The surface this nanobody covered, on a NodB homology domain-containing protein from an unclassified Chloroflexota bacterium, was made of loops and short stretches of helix. It offered aromatic rings, aliphatic side chains, charged groups and exposed backbone.

Target sequence: MGGRLDPAVEIVQWLIDHDVHATLFPTGKAGTTTTEGRAALELAALRPDLFAIGNHSWHHPDFTTLSAAQMADQLRSSDDAIRDLIGMPTTPWFRPPYGAWTYDVRVGVGAAGWSRLVMWDVDTLDWKSTADGGPTADDIVTKVISRAQGGSIVLMHLGGWHTLEALPDLLAGLQSRGLTPVTLAEMQGT

Starting nanobody sequence: QVQLVETGGGLVQAGGSLRLSCAASGNIFSYSLMGWYRQAPGKQRELVAAINIFGYPSYADSVQGRFTISRDNAKNAVYLQMNSLTPEDTAVYFCNAEKQGLIITPNGEQYWGQGTQVTVSS

In silico complex, binder last:
Amino acid sequence: MGGRLDPAVEIVQWLIDHDVHATLFPTGKAGTTTTEGRAALELAALRPDLFAIGNHSWHHPDFTTLSAAQMADQLRSSDDAIRDLIGMPTTPWFRPPYGAWTYDVRVGVGAAGWSRLVMWDVDTLDWKSTADGGPTADDIVTKVISRAQGGSIVLMHLGGWHTLEALPDLLAGLQSRGLTPVTLAEMQGT
Amino acid sequence: QVQLVETGGGLVQAGGSLRLSCAASGNIFSYSLMGWYRQAPGKQRELVAAINIFGYPSYADSVQGRFTISRDNAKNAVYLQMNSLTPEDTAVYFCNAEKQGLIITPNGEQYWGQGTQVTVSS
């Protein structure tokens, strides 16, 4: 959650309506300073049984360019703002902006308290519009259903162009394969 | 069983260059953080360089700008190009693989090579 947020509340509401578990990675800026981001997080916080909240920095910088102090500032600023808004911590889950990390990033975010750096193995690319060559809803469903397996982490965006449209067929497809969406805490048994 | 085999060590004059290679057996390479560590006599083993599965490197301050780590996932190999060598670079150099999942933690399972000696004469 860091850019376009028009469908964010509708996506979260759909997940609630269908009891779909997920982990959200807001930036502090998008999640707490926009009308749509605040509404989406407040809605998700009504169902802490469905949602875990992780940290996606304050404003989405490339962490490979930051000092350890700058990493900590990004993480703590985001975490403080999210706690102020919804009373939920983001520790220990961090997802690096752009998926960009190094050994030094791992050390830096871990020292600040975010000891779980979360990548993904299925990238929907739902952030990209079809006008710009991005996937249709059917493309998203096909990609996820063909690649996901137990233990997979699927990257999707609350601002995705066709994400909401894809969700019904996506859930049905996962169910037909015996795959159940869970939070990261549930996947690690916590 | 995973084995890491280092090659390319040897004796070189100060200001010279060496290229270390590490070949991995087994199927762990494609999902490991690869690294080079070194240990001089009487000192603790220290990180020299590391490179994640996507090719993003990190370097110790003492080698920044002189050493380059790279990986070739198709060949299951990691390399360390060492330029502008000084006697302070004299050490046994070890290849390291740290297994990574989709959730990266500080305590991944590690594998070590046997090491290769690098000696830099003044």

Residues are numbered sequentially along each chain, without an antibody numbering scheme. Every structure and outcome here was computed, and none was measured in an assay.

At the start, the binder's CDR2 and framework Leu47 covered the target's Trp101 to Asp104. In CDR3, Glu98 formed a salt bridge with target Arg106, while Leu102 and Ile104 paired backbone to backbone with target Met119 and Leu117. Each variant was compared with the baseline, the best design up to that point.

In a phrase, S58T with I103Y was predicted to be far worse. The binder's Ser58, in CDR2, had hydrogen-bonded to target Thr102 and the backbone of Tyr103 and Asp104. Its Ile103, in CDR3, had nestled among target Trp93, Arg116, Ile153, Met187 and Gln188. The variant could not be placed reliably, so crowding by either larger side chain was only a guess.

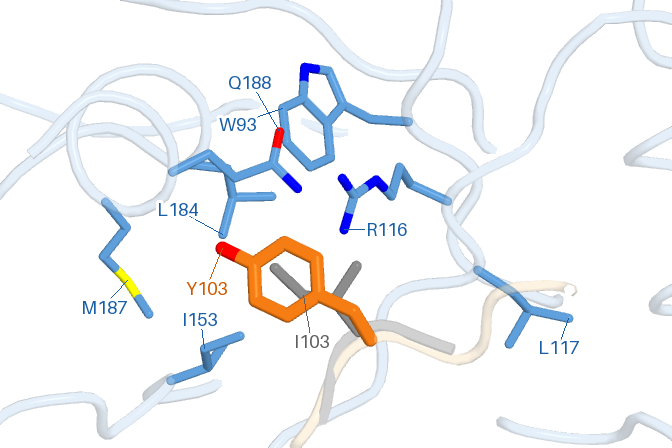
I103Y near target Trp93, Ile153 and Met187, with the old side chain gray, the new one orange and target residues blue. These views use one predicted model apiece and draw its polar contacts as dashes; the text follows the consensus of the predictions, so the two can differ.

Y56S and G108P, applied to this binder, yielded a tighter predicted binder and became the baseline. Ser56 in CDR2 only grazed target Trp101 and Thr102, as the tyrosine had, while Pro108 in CDR3 newly brushed Arg106. The binder's Leu33 gained contact with target Trp101 and Tyr103, though Ile104 lost Met119. Proline may have stiffened the loop, but neither mutation was tested alone.

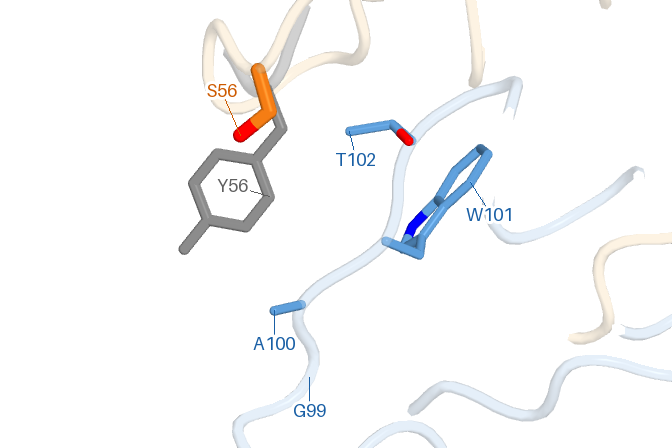
Y56S beside target Ala100, Trp101 and Thr102.

What N52K and P106L did was sharply reduce predicted binding. Asn52 in CDR2 had rested against target Trp101 and hydrogen-bonded to its backbone, and Pro106 in CDR3 had touched target Ser115. No dependable pose emerged. A long lysine may have been a poor substitute for the compact amide.

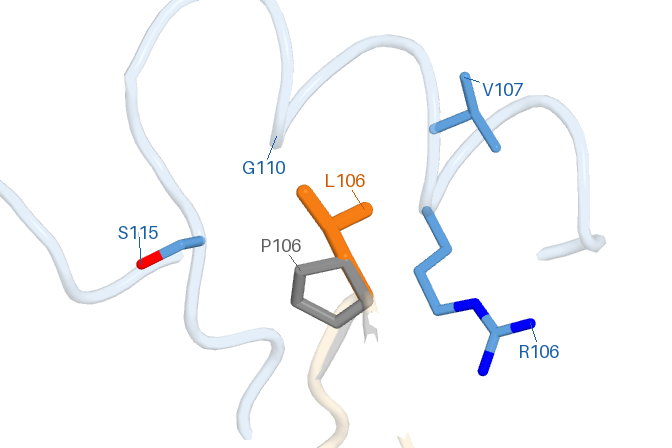
P106L near target Arg106 and Ser115.

For the E98R and P106N variant, expected binding was far weaker than the baseline's, again without a trustworthy pose. The binder gave up both Pro106, which had touched target Ser115, and the acid that paired with target Arg106. Repulsion between arginines was a plausible cause.

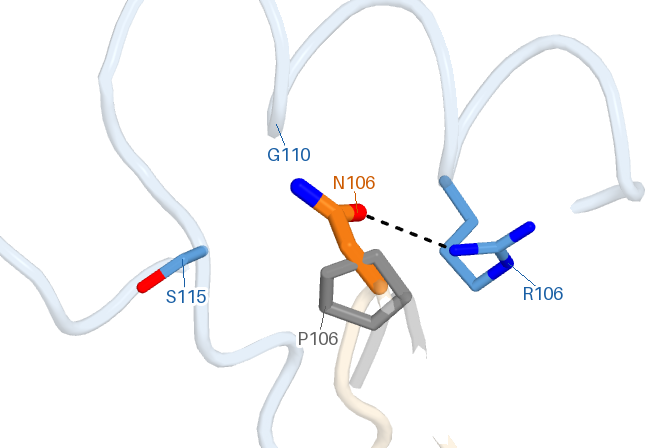
P106N near target Arg106, Gly110 and Ser115.

The computed verdict on S32M with I103Y was far worse. Ser32 in CDR1 had lain against target Trp101, and the variant had no credible placement. Both variants carrying Tyr103 had now lost their pose, suggesting that the ring was too bulky for the isoleucine's niche.

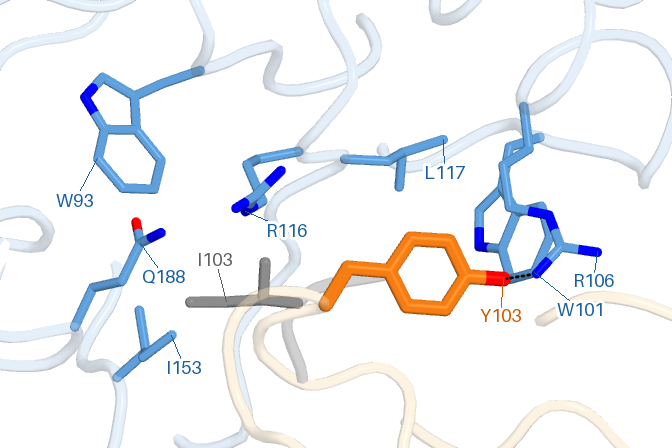
I103Y with target Trp93, Arg116, Ile153 and Gln188.

P57T and I103L yielded a much looser predicted binder. Position 57 in CDR2 skimmed target Thr102 before and after. Leu103 kept target Trp93 and Met187 and reached Val118, but let go of Arg116, Ile153 and Gln188. Hydrogen bonds from the binder's Ser58 to the Asp104 backbone and from Thr105 to Arg106 also vanished. Leucine is as large as isoleucine but branches farther out, so shape may have mattered.

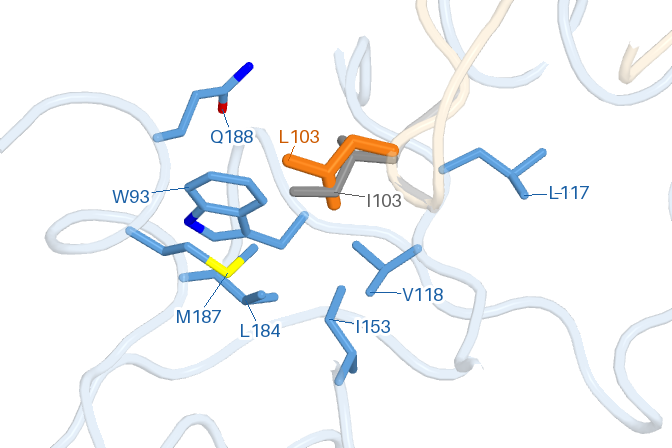
I103L among target Trp93, Val118, Ile153 and Met187.

L33R with P108T cut modelled binding severely, leaving no reliable pose. Leu33 in CDR1 had sat against target Trp101 and Tyr103, and Pro108 had grazed Arg106. Burying a charge against those rings could have been costly, as could freeing the loop from its proline.

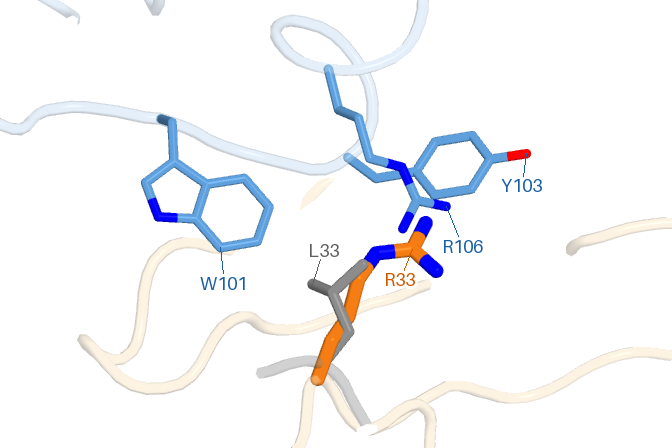
L33R near target Trp101, Tyr103 and Arg106, with the variant laid onto the earlier design's pose.

With S58G and I103L, binding was expected to fall far below the baseline's. Glycine has no hydroxyl, and the serine's hydrogen bonds to target Thr102, Tyr103 and Asp104 disappeared. Leu103 again reached target Val118 and lost Gln188, while the binder's Thr105 lost Arg106 and Arg116. New hydrogen bonds, from Leu103 to target Arg116 and from Asn52 to target Gly99, apparently did not compensate.

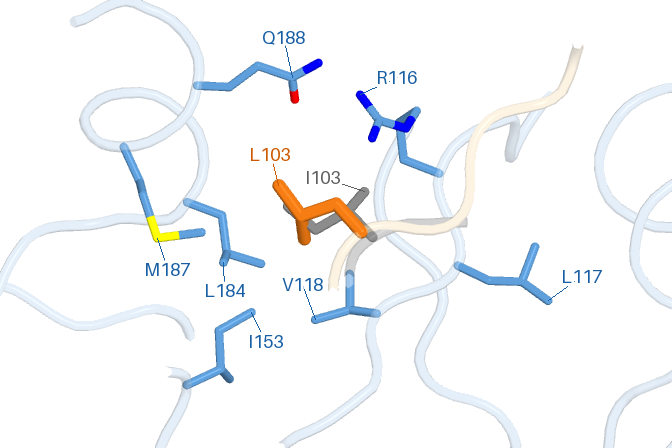
I103L among target Arg116, Val118, Ile153 and Gln188.

In a word, S56L with I104M was predicted to be better, and it became the baseline. Leu56 remained at the fringe of target Trp101 and Thr102. Met104 in CDR3 kept Trp101 and the backbone pairing with Leu117 but lost Arg106. The binder's Leu102 also lost Ser152, and Thr105 its hydrogen bond to Arg106. These contacts did not explain the gain.

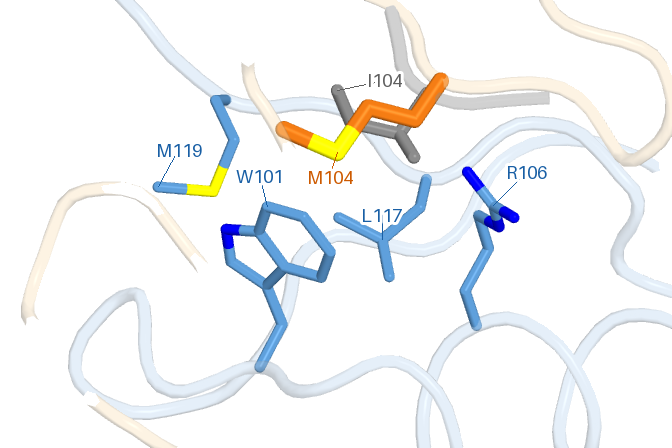
I104M near target Trp101, Arg106 and Leu117.

Y31F and M104I yielded a still tighter predicted binder, which was carried forward. Position 31 in CDR1 made no lasting contact as either residue. The restored Ile104 regained target Arg106, while the binder's Phe54, Leu56 and Leu102 picked up Met119, Ala100 and Ser152, respectively. Since this design also surpassed the earlier baseline with Ile104, the methionine had not been needed for progress.

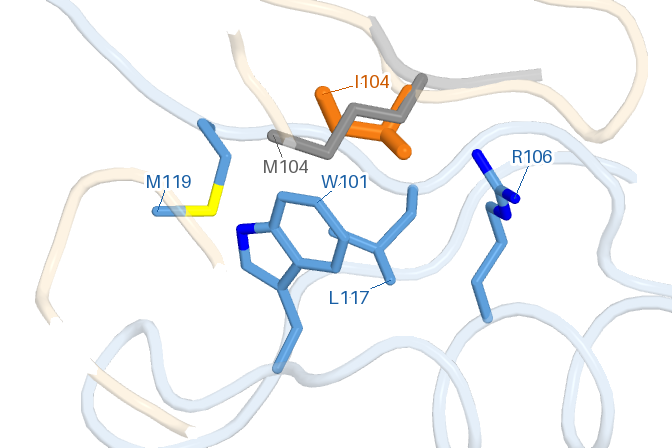
M104I near target Trp101, Arg106 and Leu117.

What S58P and E98D did was greatly weaken predicted binding. Pro58 touched target Thr64 and Thr102 but could not supply the serine's hydrogen bonds, and the binder's Leu47 and Ala50 came away from target Tyr103. The shorter Asp98 still formed the salt bridge with Arg106, so the contacts pointed more toward the proline.

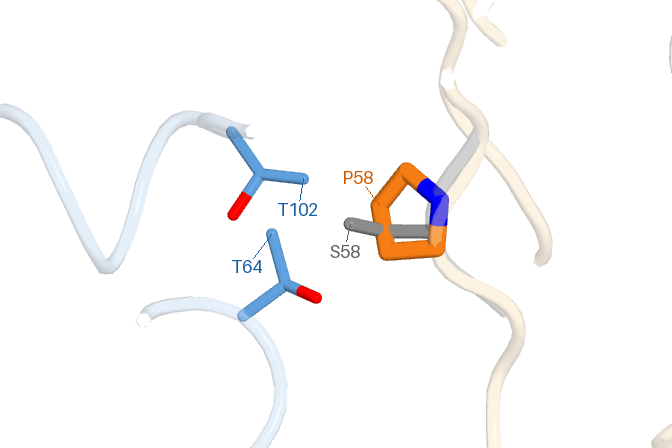
S58P near target Thr64 and Thr102, with the old binder laid onto the new pose.

For the N52S and I103L variant, expected binding was weaker than the baseline's. Ser52 lost the hydrogen bond to the target's Trp101 backbone and hardly reached that residue. Leu103 exchanged target Arg116, Ile153 and Gln188 for Trp93, Val118 and Met187. Every leucine variant at this position had made Val118 contact without Gln188, suggesting a consistently different fit.

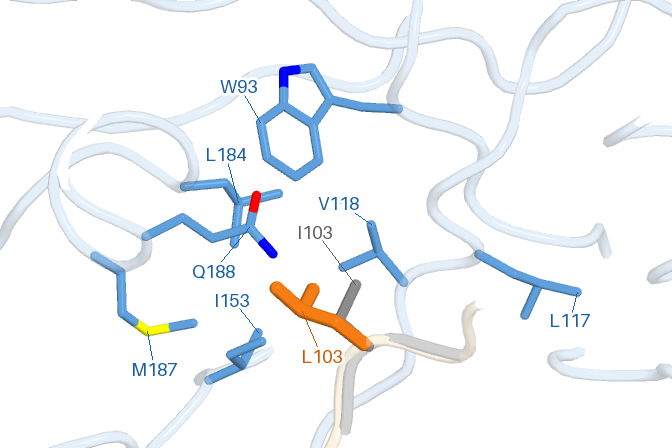
I103L among target Trp93, Val118, Met187 and Gln188.

E98Q with L102I was, in a word, worse by prediction. Neutral Gln98 reduced the salt bridge with target Arg106 to a hydrogen bond. Ile102 in CDR3 retained the backbone pairing with Met119 and contact with Trp120, Asp121 and Ile153, but missed Ser152. Either loss could have contributed.

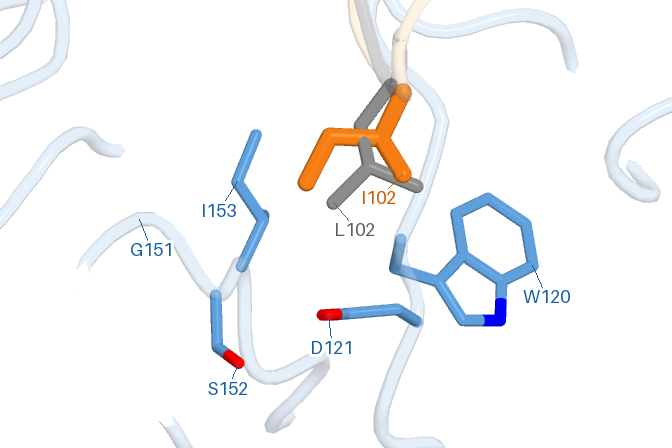
L102I near target Trp120, Asp121, Ser152 and Ile153.

S58L and L102Y yielded a far looser modelled binder. Leu58 leaned on target Tyr103 and Asp104, but the serine's hydrogen bonds were gone, and the binder's Ala50 lost Tyr103. Tyr102 held the Met119 pairing while losing Ser152 and Ile153, perhaps because a flat ring fitted there less well than leucine.

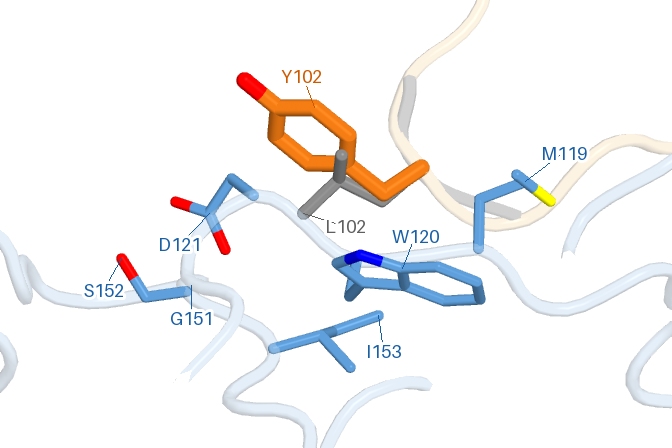
L102Y near target Met119, Trp120, Ser152 and Ile153.

S32D and P106D left predicted binding about where it was, and the baseline stayed. Asp32 only brushed target Trp101, and Asp106 traded Ser115 for a glancing contact with Arg106, without a salt bridge. The binder's Ser58 regained a hydrogen bond to the Tyr103 backbone. Pro106 thus appeared dispensable, casting more suspicion on N52K and E98R in the earlier pairs.

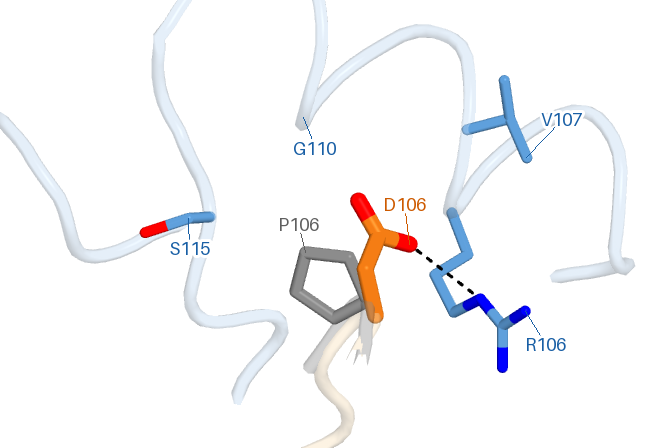
P106D near target Arg106 and Ser115.

For L102H with I104A, binding was expected to be far weaker than the baseline's. His102 lost target Ser152, and the small Ala104 no longer reached Trp101 or Arg106. Both kept their backbone hydrogen bonds, which suggested that the pairing needed well-fitting side chains to support it.

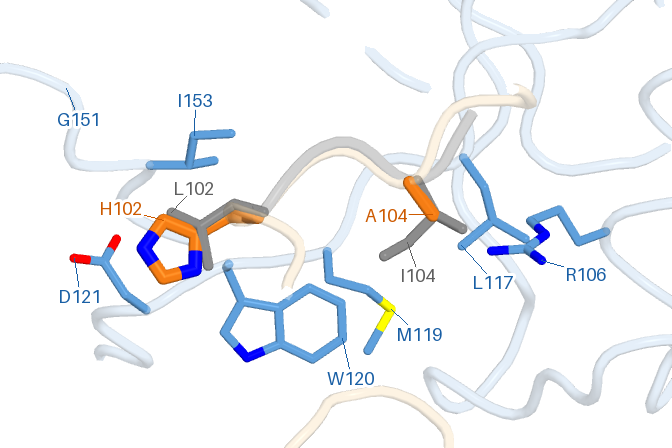
L102H and I104A near target Arg106, Leu117, Met119 and Trp120.

The best design overall came from the Y31F and M104I variant and differed from the start by Y31F, Y56L and G108P. Its interface was modelled with confidence, and its predicted binding was far better than the starting nanobody's.

Final sequence: QVQLVETGGGLVQAGGSLRLSCAASGNIFSFSLMGWYRQAPGKQRELVAAINIFGLPSYADSVQGRFTISRDNAKNAVYLQMNSLTPEDTAVYFCNAEKQGLIITPNPEQYWGQGTQVTVSS

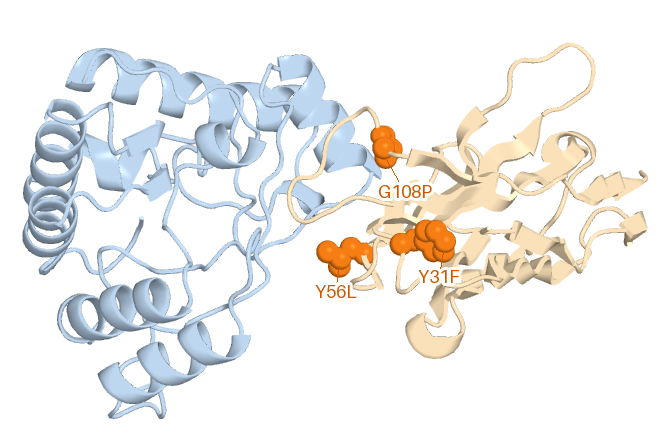
The whole final complex, with the target pale blue, the binder pale orange and side chains that differ from the start as orange spheres.

Because mutations came in pairs, the preferences at single positions remained inferences. The predictions favored a CDR3 paired with the backbone of target Leu117 and Met119 and carrying aliphatic side chains of the right shape: Leu102 against Trp120, Ser152 and Ile153, Ile103 against Arg116, Ile153 and Gln188, and isoleucine or methionine at 104 against Trp101. They also favored Glu98 opposite target Arg106, a small hydroxyl-bearing Ser58 at Thr102 and Asp104, Asn52 at the Trp101 backbone, and Leu33 against Trp101 and Tyr103.

They disfavored variants with rings at binder positions 102 or 103, swaps between leucine and isoleucine there, alanine at 104, positive charges at 33, 52 or 98, or any tested replacement of Ser58. The predicted gains came with that core retained and its edges altered, at positions 31, 56 and 108.